# Notebook: a Minibinder Against an ADP-Ribosyl Cyclase Domain

The target was ADP-ribosyl cyclase/cyclic ADP-ribose hydrolase from fabids, in a sequence that may cover only one domain of the protein. The binder was a minibinder of 88 residues.

Target sequence: MATKTFSSSSSSSRKYDVFLSFRGDDTRLSFTDHLYKSLSDKGIYTFRDDKKLEKGKDVAPELLKAIEESRFAIVIFSKDYASSTWCLVELANIVECKKELGLIVLPVFYHVEVEDVKERTWEFGKAFSKHYKTDSEDDMRKVKEWREALTEVASSIEG

Starting binder sequence: MEKIYTPEEVEEILNNENMSVEEKLEILLEAAKSGRITDEGAEKAYEITKERLAKLFANFNKDSLFAQIQFLELGLEVHKRQEEKKKR

Predicted complex (target, then binder):
């Protein structure tokens, strides 16, 4: 009768083919929508995080689970990507899944240069710099983690 | 006439400068879906596809989106095949 998701074995299941990580304000309506539609048209099961501007909220556990259940992550770096705490928390989790679960990460540099992401320079660096203005030790540890994640992903394409 | 692709033949196809990206991917995607590729050939396709996907997406151009999606299709098919082999 019912599809028993509860009765699935303990083996991991990859619920999504692709996880999309992006800053909606930079890429909405044209690039990300076109990419998502193209993936969907090919039957590529894609998670697109449409939640965006919810102040004071932690990243939803559902989002973190979707990252863990994906085969590939496409990360769209755009000029204001690094200004978003949500995007950076997401990226840190993507990098963890890359290291621990074999998630394959495909960075896209949308109107930003690879070196700008890697080194946090120019407009990308300005967006990231807002996080340097915190005095909390916990926040400084997060900023270090985010910096390392940006460098890890941007450096992954250098062969 | 049913050719089964070895790792050497997979690499030869993917590196063939006289074939379009579309031709390469059509051949290999069909082979992977139909099981007409050796286990070692599938592993070679996966390794090359991963490397090229990352570079292709990093150098994104709206005009190349079709090829990016085709490469991703191949990568997904081979990745699923390798997961099933490991989980056996």
């Amino acid at each position: 009768m019912a599809t028993k998701t509860f009765s699935s074995s303990s083996s991991s299941s990859r619920k999504y083919d692709v996880f999309l990580s992006f800053r909606g304000d930079d890429t909405r309506l044209s690039f990300t929508d076109h990419l998502y539609k193209s993936l969907s048209d090919k039957g590529i099961y894609t998670f697109r995080d449409d939640k965006k501007l919810e102040k004071g909220k932690d990243v939803a556990p559902e989002l973190l689970k979707a990252i863990e259940e994906s085969r590939f992550a496409i990360v769209i770096f755009s000029k204001d990507y690094a200004s978003s705490t949500w995007c950076l928390v997401e990226l840190a989790n993507i990098v963890e899944c890359k290291k621990e679960l074999g998630l394959i990460v495909l960075p896209v540099f949308y109107h930003v240069e690879v070196e700008d992401v890697k080194e946090r320079t120019w407009e990308f660096g300005k967006a990231f710099s807002k996080h340097y203005k915190t005095d909390s030790e916990d926040d400084m540890r997060k900023v270090k983690e985010w910096r390392e994640a940006l460098t890890e992903v941007a450096s992954s394409i250098e062969g | 006439m049913e050719k089964i692709y070895t790792p050497e033949e997979v690499e030869e196809i993917l590196n063939n400068e006289n074939m379009s990206v579309e031709e390469k991917l059509e051949i290999l995607l069909e082979a992977a879906k139909s099981g007409r590729i050796t286990d070692e050939g599938a592993e070679k396709a996966y390794e090359i596809t991963k490397e090229r996907l990352a570079k292709l997406f990093a150098n994104f151009n709206k005009d190349s989106l079709f090829a990016q999606i085709q490469f991703l299709e191949l990568g997904l098919e081979v990745h699923k095949r390798q997961e099933e082999k490991k989980k056996r």

## The site

No laboratory test stands behind any effect on binding described here; the structures and the outcomes alike were computed with a structure prediction model.

In the starting design, two binder helices and the loop between them covered the target. Helix 3 lay against a hydrophobic strand region. There the binder's Tyr46 and Lys50 met the target's Ile104, while Leu53 and Phe57 reached target residues Phe72, Ile74, Leu106 and Val108. The binder's Ala58 sat close to the target's Phe109 and Ile157 and shared a backbone-to-backbone hydrogen bond with Pro107.

In the loop, the binder's Phe60 touched the target's Phe31 and Val108. Helix 4 then ran over a mixed surface. Its Ile69, Leu72 and Leu76 met greasy target residues such as Leu39, Ile44 and Phe72, and its Glu73, His79, Lys80 and Glu83 faced charged ones, among them Asp17, Arg14 and Arg71. This starting design was the first current lead.

## Helix 4 at Asp17 and Arg71, helix 3 at Ile104

The first design carried p.Lys80Phe, on helix 4. Lys80 had formed a salt bridge with the target's Asp17 and lain against its Arg71. The mutation was predicted to diminish binding by a large margin, so Lys80 stayed. The model gave no trustworthy placement for Phe80. A likely reason is that phenylalanine carries no charge to pair with Asp17.

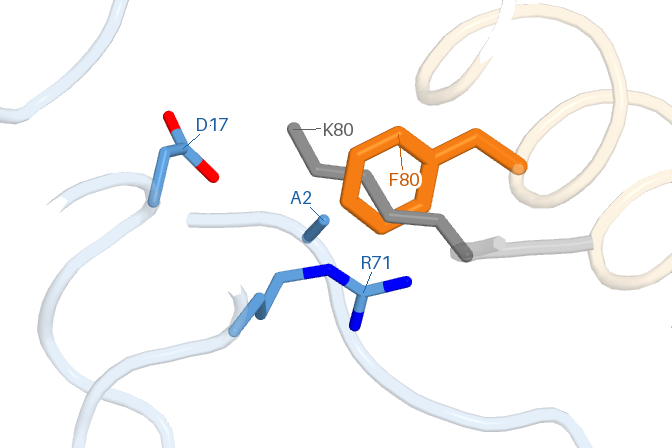
Close-up of p.Lys80Phe with the target's Ala2, Asp17 and Arg71; the old side chain is gray, the new one orange and the target's residues blue. In every panel, a dashed line is a polar contact in that particular model; only those that persist from model to model count as bonds in the text.

The next design moved to helix 3 with p.Tyr46Lys. The tyrosine had rested against the target's Ile104. This design scored far below the current lead, and Tyr46 was kept. Lys46 could not be placed with confidence, so no new contact can be described. The mutation put a charge where an aromatic ring had met a hydrophobic side chain, which probably suited Ile104 less well.

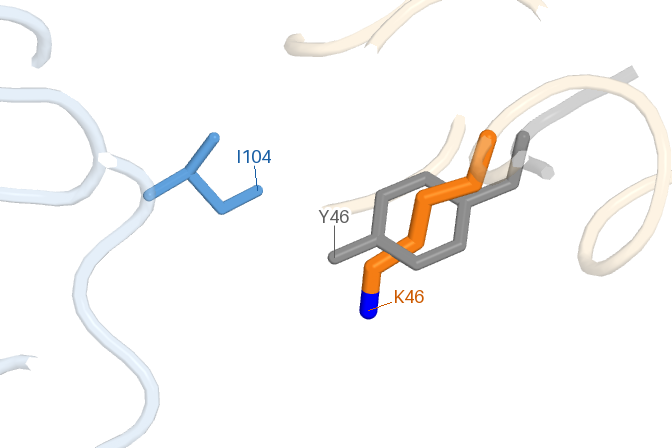
Close-up of p.Tyr46Lys with the target's Ile104.

Next came p.Leu76His on helix 4. Leu76 had touched four target residues: Asp17, Ile44, Arg71 and Phe72. Predicted binding was much weaker, and the leucine remained in the lead. The pose of His76 was too uncertain to read. Histidine is more polar than leucine, a plausible handicap beside Ile44 and Phe72.

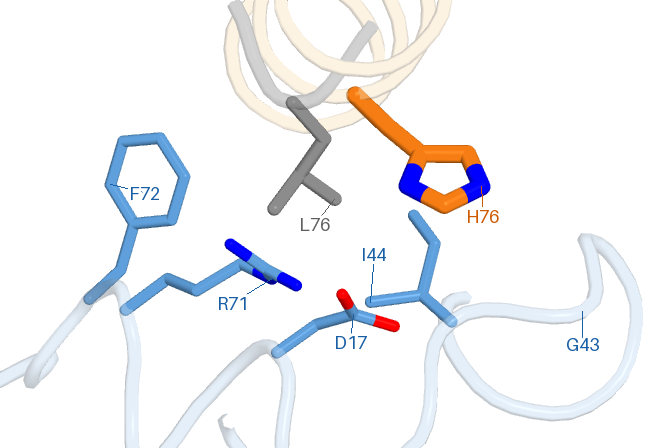
Close-up of p.Leu76His with the target's Asp17, Gly43, Ile44, Arg71 and Phe72.

Both of those positions changed together in p.Tyr46Leu/p.Leu76Met. The contacts at stake were again Tyr46 with the target's Ile104, and Leu76 with Asp17, Ile44, Arg71 and Phe72. The pair came out behind the current lead in the prediction, and neither mutation was carried forward. Neither new side chain had a reliable position. Both replacements were hydrophobic, so lost greasiness is not an obvious explanation, and the design cannot show which mutation did the harm.

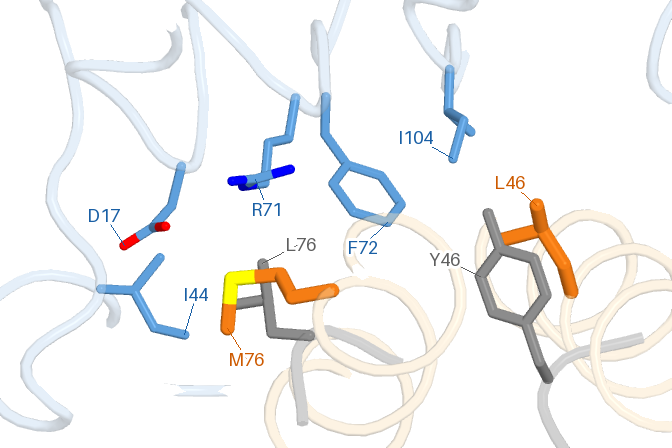
Close-up of p.Tyr46Leu/p.Leu76Met with the target's Asp17, Ile44, Arg71, Phe72 and Ile104.

Further along helix 4, p.Glu83Asn was tested. Glu83 had made salt bridges with two target arginines, Arg14 and Arg71. The asparagine design was expected to be a far weaker binder, and Glu83 was retained. Asn83 had no dependable placement. Asparagine is polar but neutral, so the loss of a negative charge facing two positive ones is the likely cause.

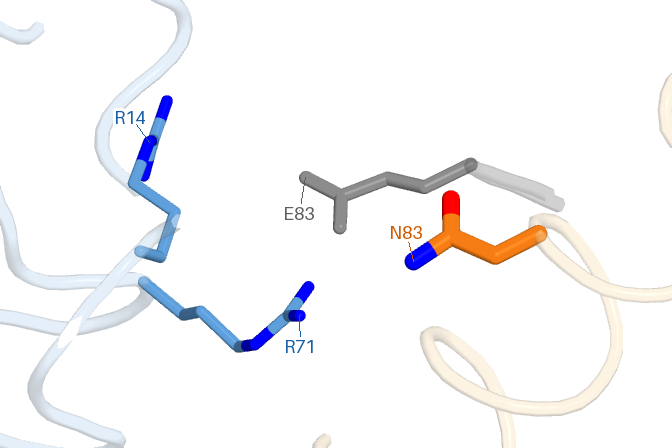
Close-up of p.Glu83Asn with the target's Arg14 and Arg71.

## Helix 3 at Leu106, helix 4 from His34 to Arg71

The following design joined p.Ala54Lys on helix 3 to p.Leu65Glu at the start of helix 4. Ala54 had only grazed the target's Leu106, Pro107 and Ile157, and Leu65 had made similarly slight contact with His34, Leu35 and Ser38. The pair scored far above the current lead, and both mutations were carried forward.

Lys54 still made only glancing contact, now with Val105, Leu106, Pro107, Ser156 and Ile157. Glu65 gained hydrogen bonds to the target's His34 and Ser38 and lay against His34. Elsewhere, the binder's Phe60 exchanged Val108 for Leu35, and Lys80 lost its salt bridge with Asp17. The new polar contacts of Glu65 may have helped, but the two mutations were never separated, so neither can take the credit.

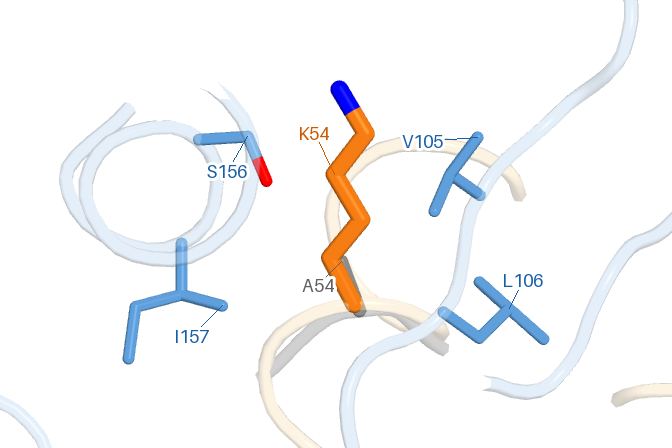
Close-up of p.Ala54Lys with the target's Val105, Leu106, Ser156 and Ile157.

On this new lead, p.Lys62Tyr/p.Leu76Asn was tried. Lys62, in the loop, had no steady target contact, whereas Leu76 still met Asp17, Ile44, Arg71 and Phe72. Predicted binding was far weaker, and both original residues stayed. The model was unsure of both new side chains. Polar asparagine probably fitted poorly beside Ile44 and Phe72, though a contribution from Tyr62 cannot be excluded.

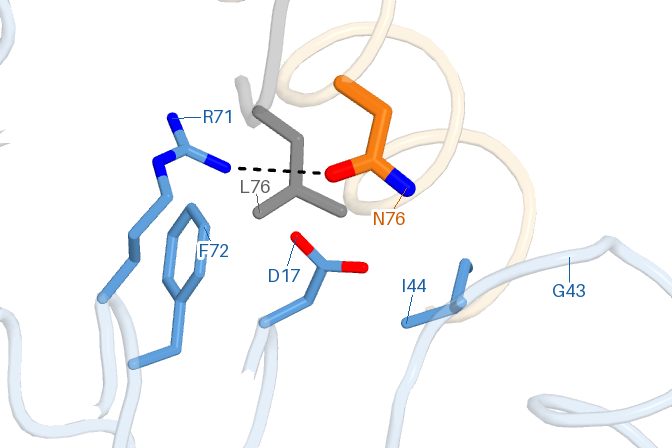
Close-up of p.Leu76Asn with the target's Asp17, Gly43, Ile44, Arg71 and Phe72.

Position 83 returned with p.Glu83His, again replacing the residue that bridged the target's Arg14 and Arg71. This design scored below the current lead, and the glutamate stayed. His83 made only faint contact with the target's Ser11, and both salt bridges were gone. As with asparagine, the missing negative charge is the likeliest reason.

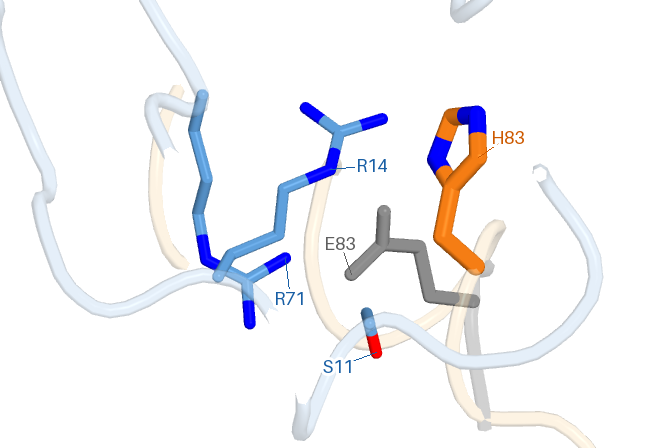
Close-up of p.Glu83His with the target's Ser11, Arg14 and Arg71.

Position 80 came back too, as p.Lys80Leu. In the lead of that moment, Lys80 lay along the target's Arg71 without its earlier bridge to Asp17. The leucine design fell far behind in the prediction, so the lysine was kept. No confident position emerged for Leu80. Like phenylalanine before it, leucine is an uncharged, greasy side chain, and it was probably a poor match for a surface lined with charged residues.

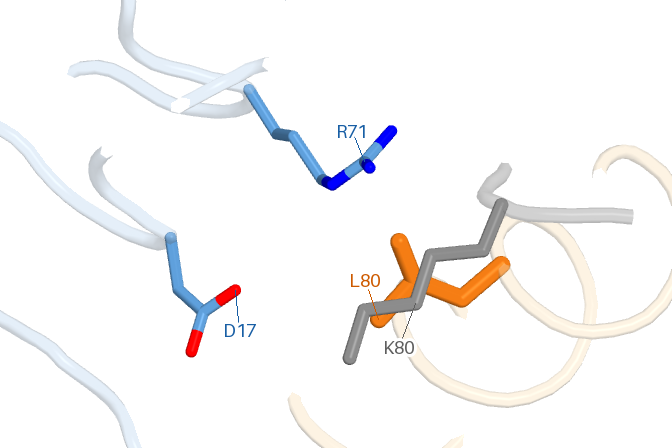
Close-up of p.Lys80Leu, laid onto the earlier design's pose, with the target's Asp17 and Arg71.

## The Pro107 strand and the loop beside it

Attention shifted to the end of helix 3 with p.Ala58Asp. Ala58 had touched the target's Phe109 and Ile157, and its backbone had hydrogen-bonded to the backbone of Pro107. The mutation was predicted to weaken binding greatly, and Ala58 was retained. The model could not settle where Asp58 belonged. A larger, charged side chain was likely unwelcome against Phe109 and Ile157.

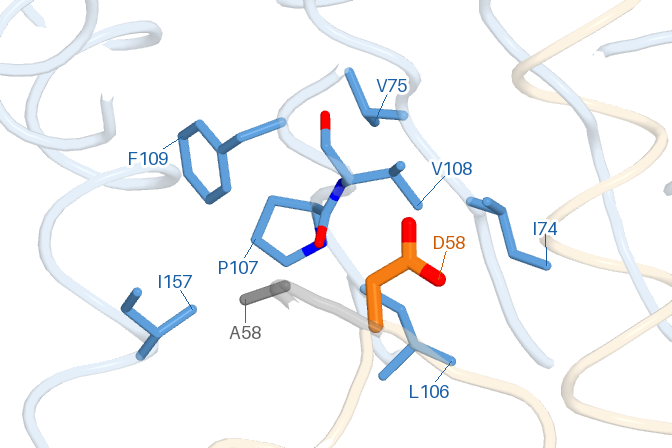
Close-up of p.Ala58Asp, laid onto the earlier design's pose, with the target's Ile74, Val75, Leu106, Pro107, Val108, Phe109 and Ile157.

In the loop, p.Lys62Arg replaced a residue that had no steady contact with the target. The score was about level with the current lead, which was left unchanged. Arg62 had no lasting contact either. One positive side chain had replaced another at a place the target hardly felt, which fits the flat result.

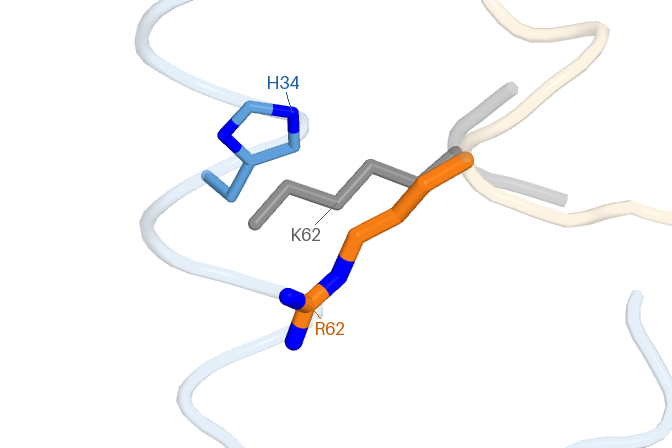
Close-up of p.Lys62Arg with the target's His34.

A gentler change at the helix 3 position followed, p.Ala58Ser. The contacts in question were once more Phe109, Ile157 and the backbone of Pro107. Predicted binding was essentially unchanged, and the lead kept its alanine. Ser58 preserved every one of those contacts, the backbone hydrogen bond included. Serine is small and uncharged, which probably explains why it was tolerated where aspartate was not.

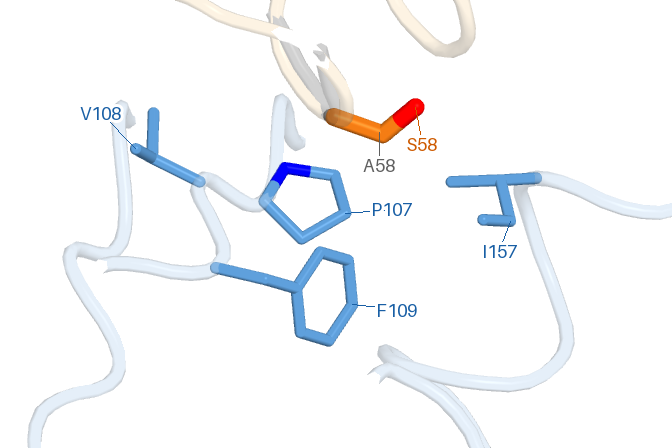
Close-up of p.Ala58Ser with the target's Pro107, Val108, Phe109 and Ile157.

The loop was altered again by p.Phe60Asp. In the lead, Phe60 had rested against the target's Phe31 and Leu35. The aspartate design came out ahead in the prediction and became the current lead. Asp60 kept the contact with Phe31 but lost the one with Leu35. The listed contacts do not explain why a smaller, charged residue with fewer contacts should score higher.

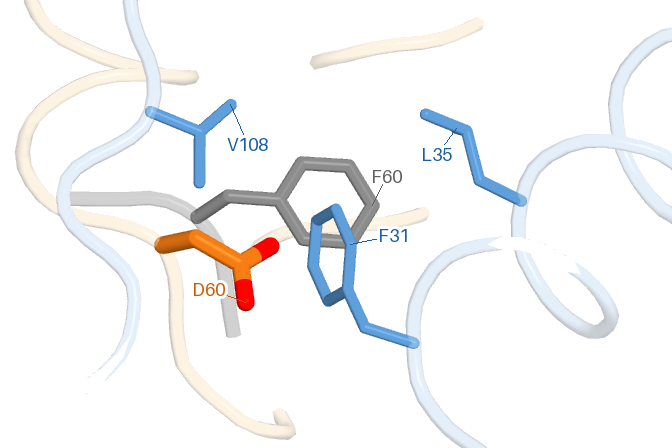
Close-up of p.Phe60Asp with the target's Phe31, Leu35 and Val108.

Back on helix 3, p.Lys50Asp replaced a lysine that had lain against the target's Ile104. This design was expected to bind far more weakly, and Lys50 was kept. Asp50 had no steady contact with the target. Nearby, Leu53 lost Phe72, Phe57 lost Ile74, and Ala58 lost its backbone hydrogen bond with Pro107; Ile69 gained contact with Ser38. Aspartate is shorter than lysine, so it probably could not replace the contact with Ile104.

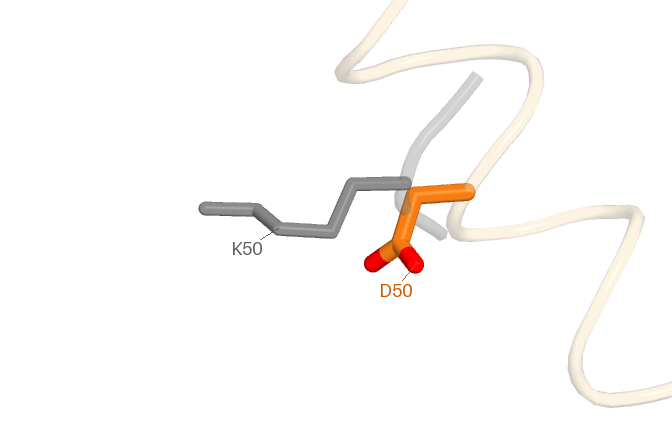
Close-up of p.Lys50Asp, with the old binder laid onto the new pose and no target residue close enough to be drawn.

## Helix 4 along Arg71, Ile44 and Phe72

The next design bore p.His79Asp. His79 had lain against the target's Arg71. Predicted binding was stronger than the lead's, and the aspartate was carried forward. Asp79 formed a salt bridge with Arg71, while Glu83 lost its bridge to Arg14 and the positively charged Lys80 came near Arg71. Attraction between opposite charges at Arg71 probably outweighed those costs.

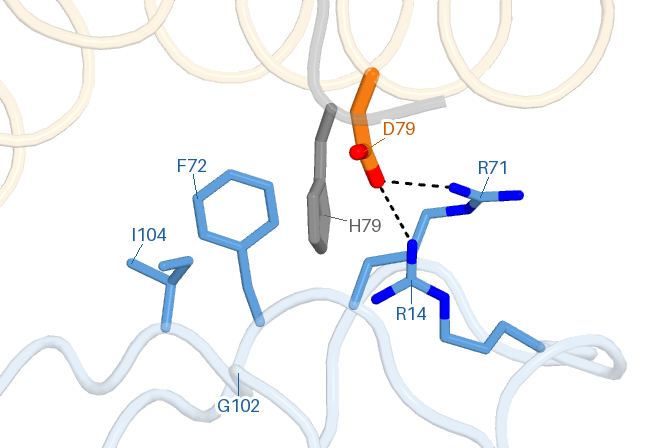
Close-up of p.His79Asp with the target's Arg14, Arg71, Phe72, Gly102 and Ile104.

Position 76 was then revisited alone with p.Leu76Ile. Leu76 was still touching the target's Asp17, Ile44, Arg71 and Phe72. The two designs were practically tied, and the leucine stayed in the lead. Ile76 held on to Asp17, Ile44 and Phe72 but not Arg71. Lys80 lost its salt bridge with Asp17 and was no longer close to Arg71. Isoleucine matches leucine in size and greasiness, which may be why the change cost so little.

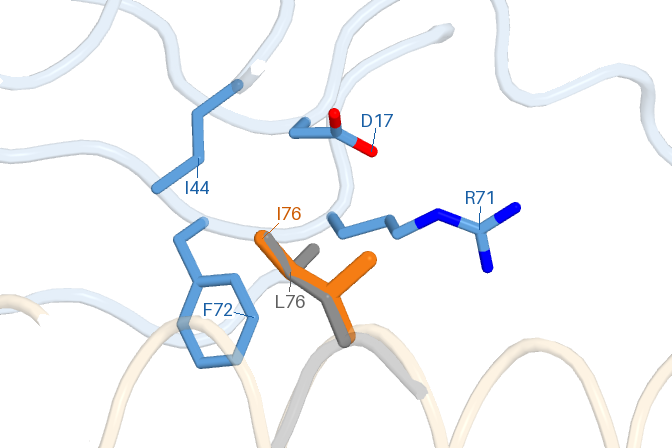
Close-up of p.Leu76Ile with the target's Asp17, Ile44, Arg71 and Phe72.

One helical turn away, p.Leu72Ala trimmed a leucine that had been set against the target's Phe72. The alanine design scored far below the current lead, and Leu72 was kept. Ala72 had no trustworthy pose. Alanine offers much less hydrophobic surface, so it probably covered the target's phenylalanine poorly.

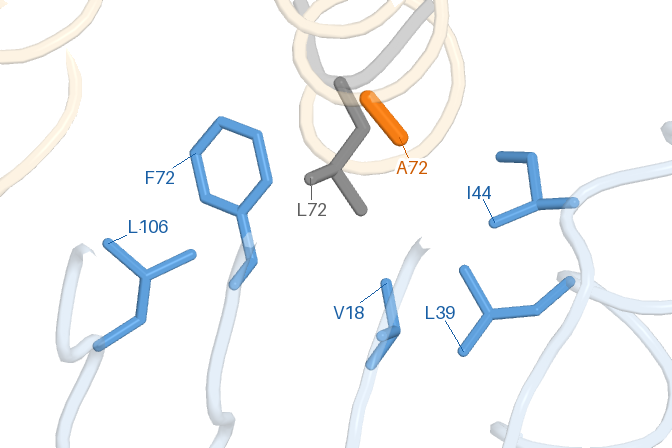
Close-up of p.Leu72Ala, laid onto the earlier design's pose, with the target's Val18, Leu39, Ile44, Phe72 and Leu106.

## The final lead

The best design overall was the lead carrying p.Ala54Lys/p.Phe60Asp/p.Leu65Glu/p.His79Asp. It scored far above the starting design, and its interface was predicted with confidence.

Final binder sequence: MEKIYTPEEVEEILNNENMSVEEKLEILLEAAKSGRITDEGAEKAYEITKERLKKLFANDNKDSEFAQIQFLELGLEVDKRQEEKKKR

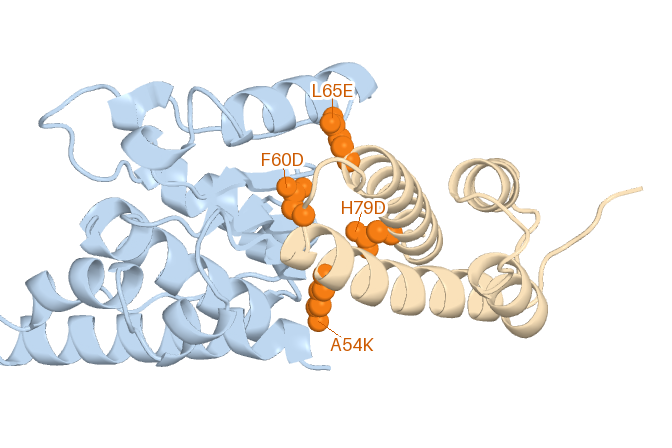
The whole final complex, with the target pale blue, the binder pale orange and the side chains that differ from the start shown as orange spheres.

## What this target wants from a binder

The predictions favored a hydrophobic core with charges matched around it. On helix 3, Leu53 and Phe57 covered the target's Phe72, Ile74, Leu106 and Val108 in the final model, though neither was itself mutated. Position 58 called for a small, uncharged residue: alanine and serine were equivalent, and aspartate was strongly disfavored. Lysine was favored over aspartate at position 50, beside Ile104. Tyrosine was the best residue tried at position 46, but its evidence is thinner, since leucine was tested only alongside another change and the tyrosine's contact with Ile104 was absent from the final interface.

On helix 4, positions 72 and 76 needed greasy side chains of good size against the target's Phe72 and Ile44. Leucine and isoleucine were interchangeable at 76, histidine was much worse, and the verdicts on methionine and asparagine are clouded by their partner mutations. Near the target's Arg71, negative charge was favored at 79 and 83, and lysine at 80 outperformed both uncharged, greasy replacements.

Aspartate was preferred to phenylalanine at position 60, for reasons the contacts leave open. Lysine at 54 and glutamate at 65 are worth keeping as a pair, with their separate contributions unresolved. The main things to avoid are charge against Phe109 and Ile157, a shortened side chain at 72, and the loss of negative charge facing the target's arginines.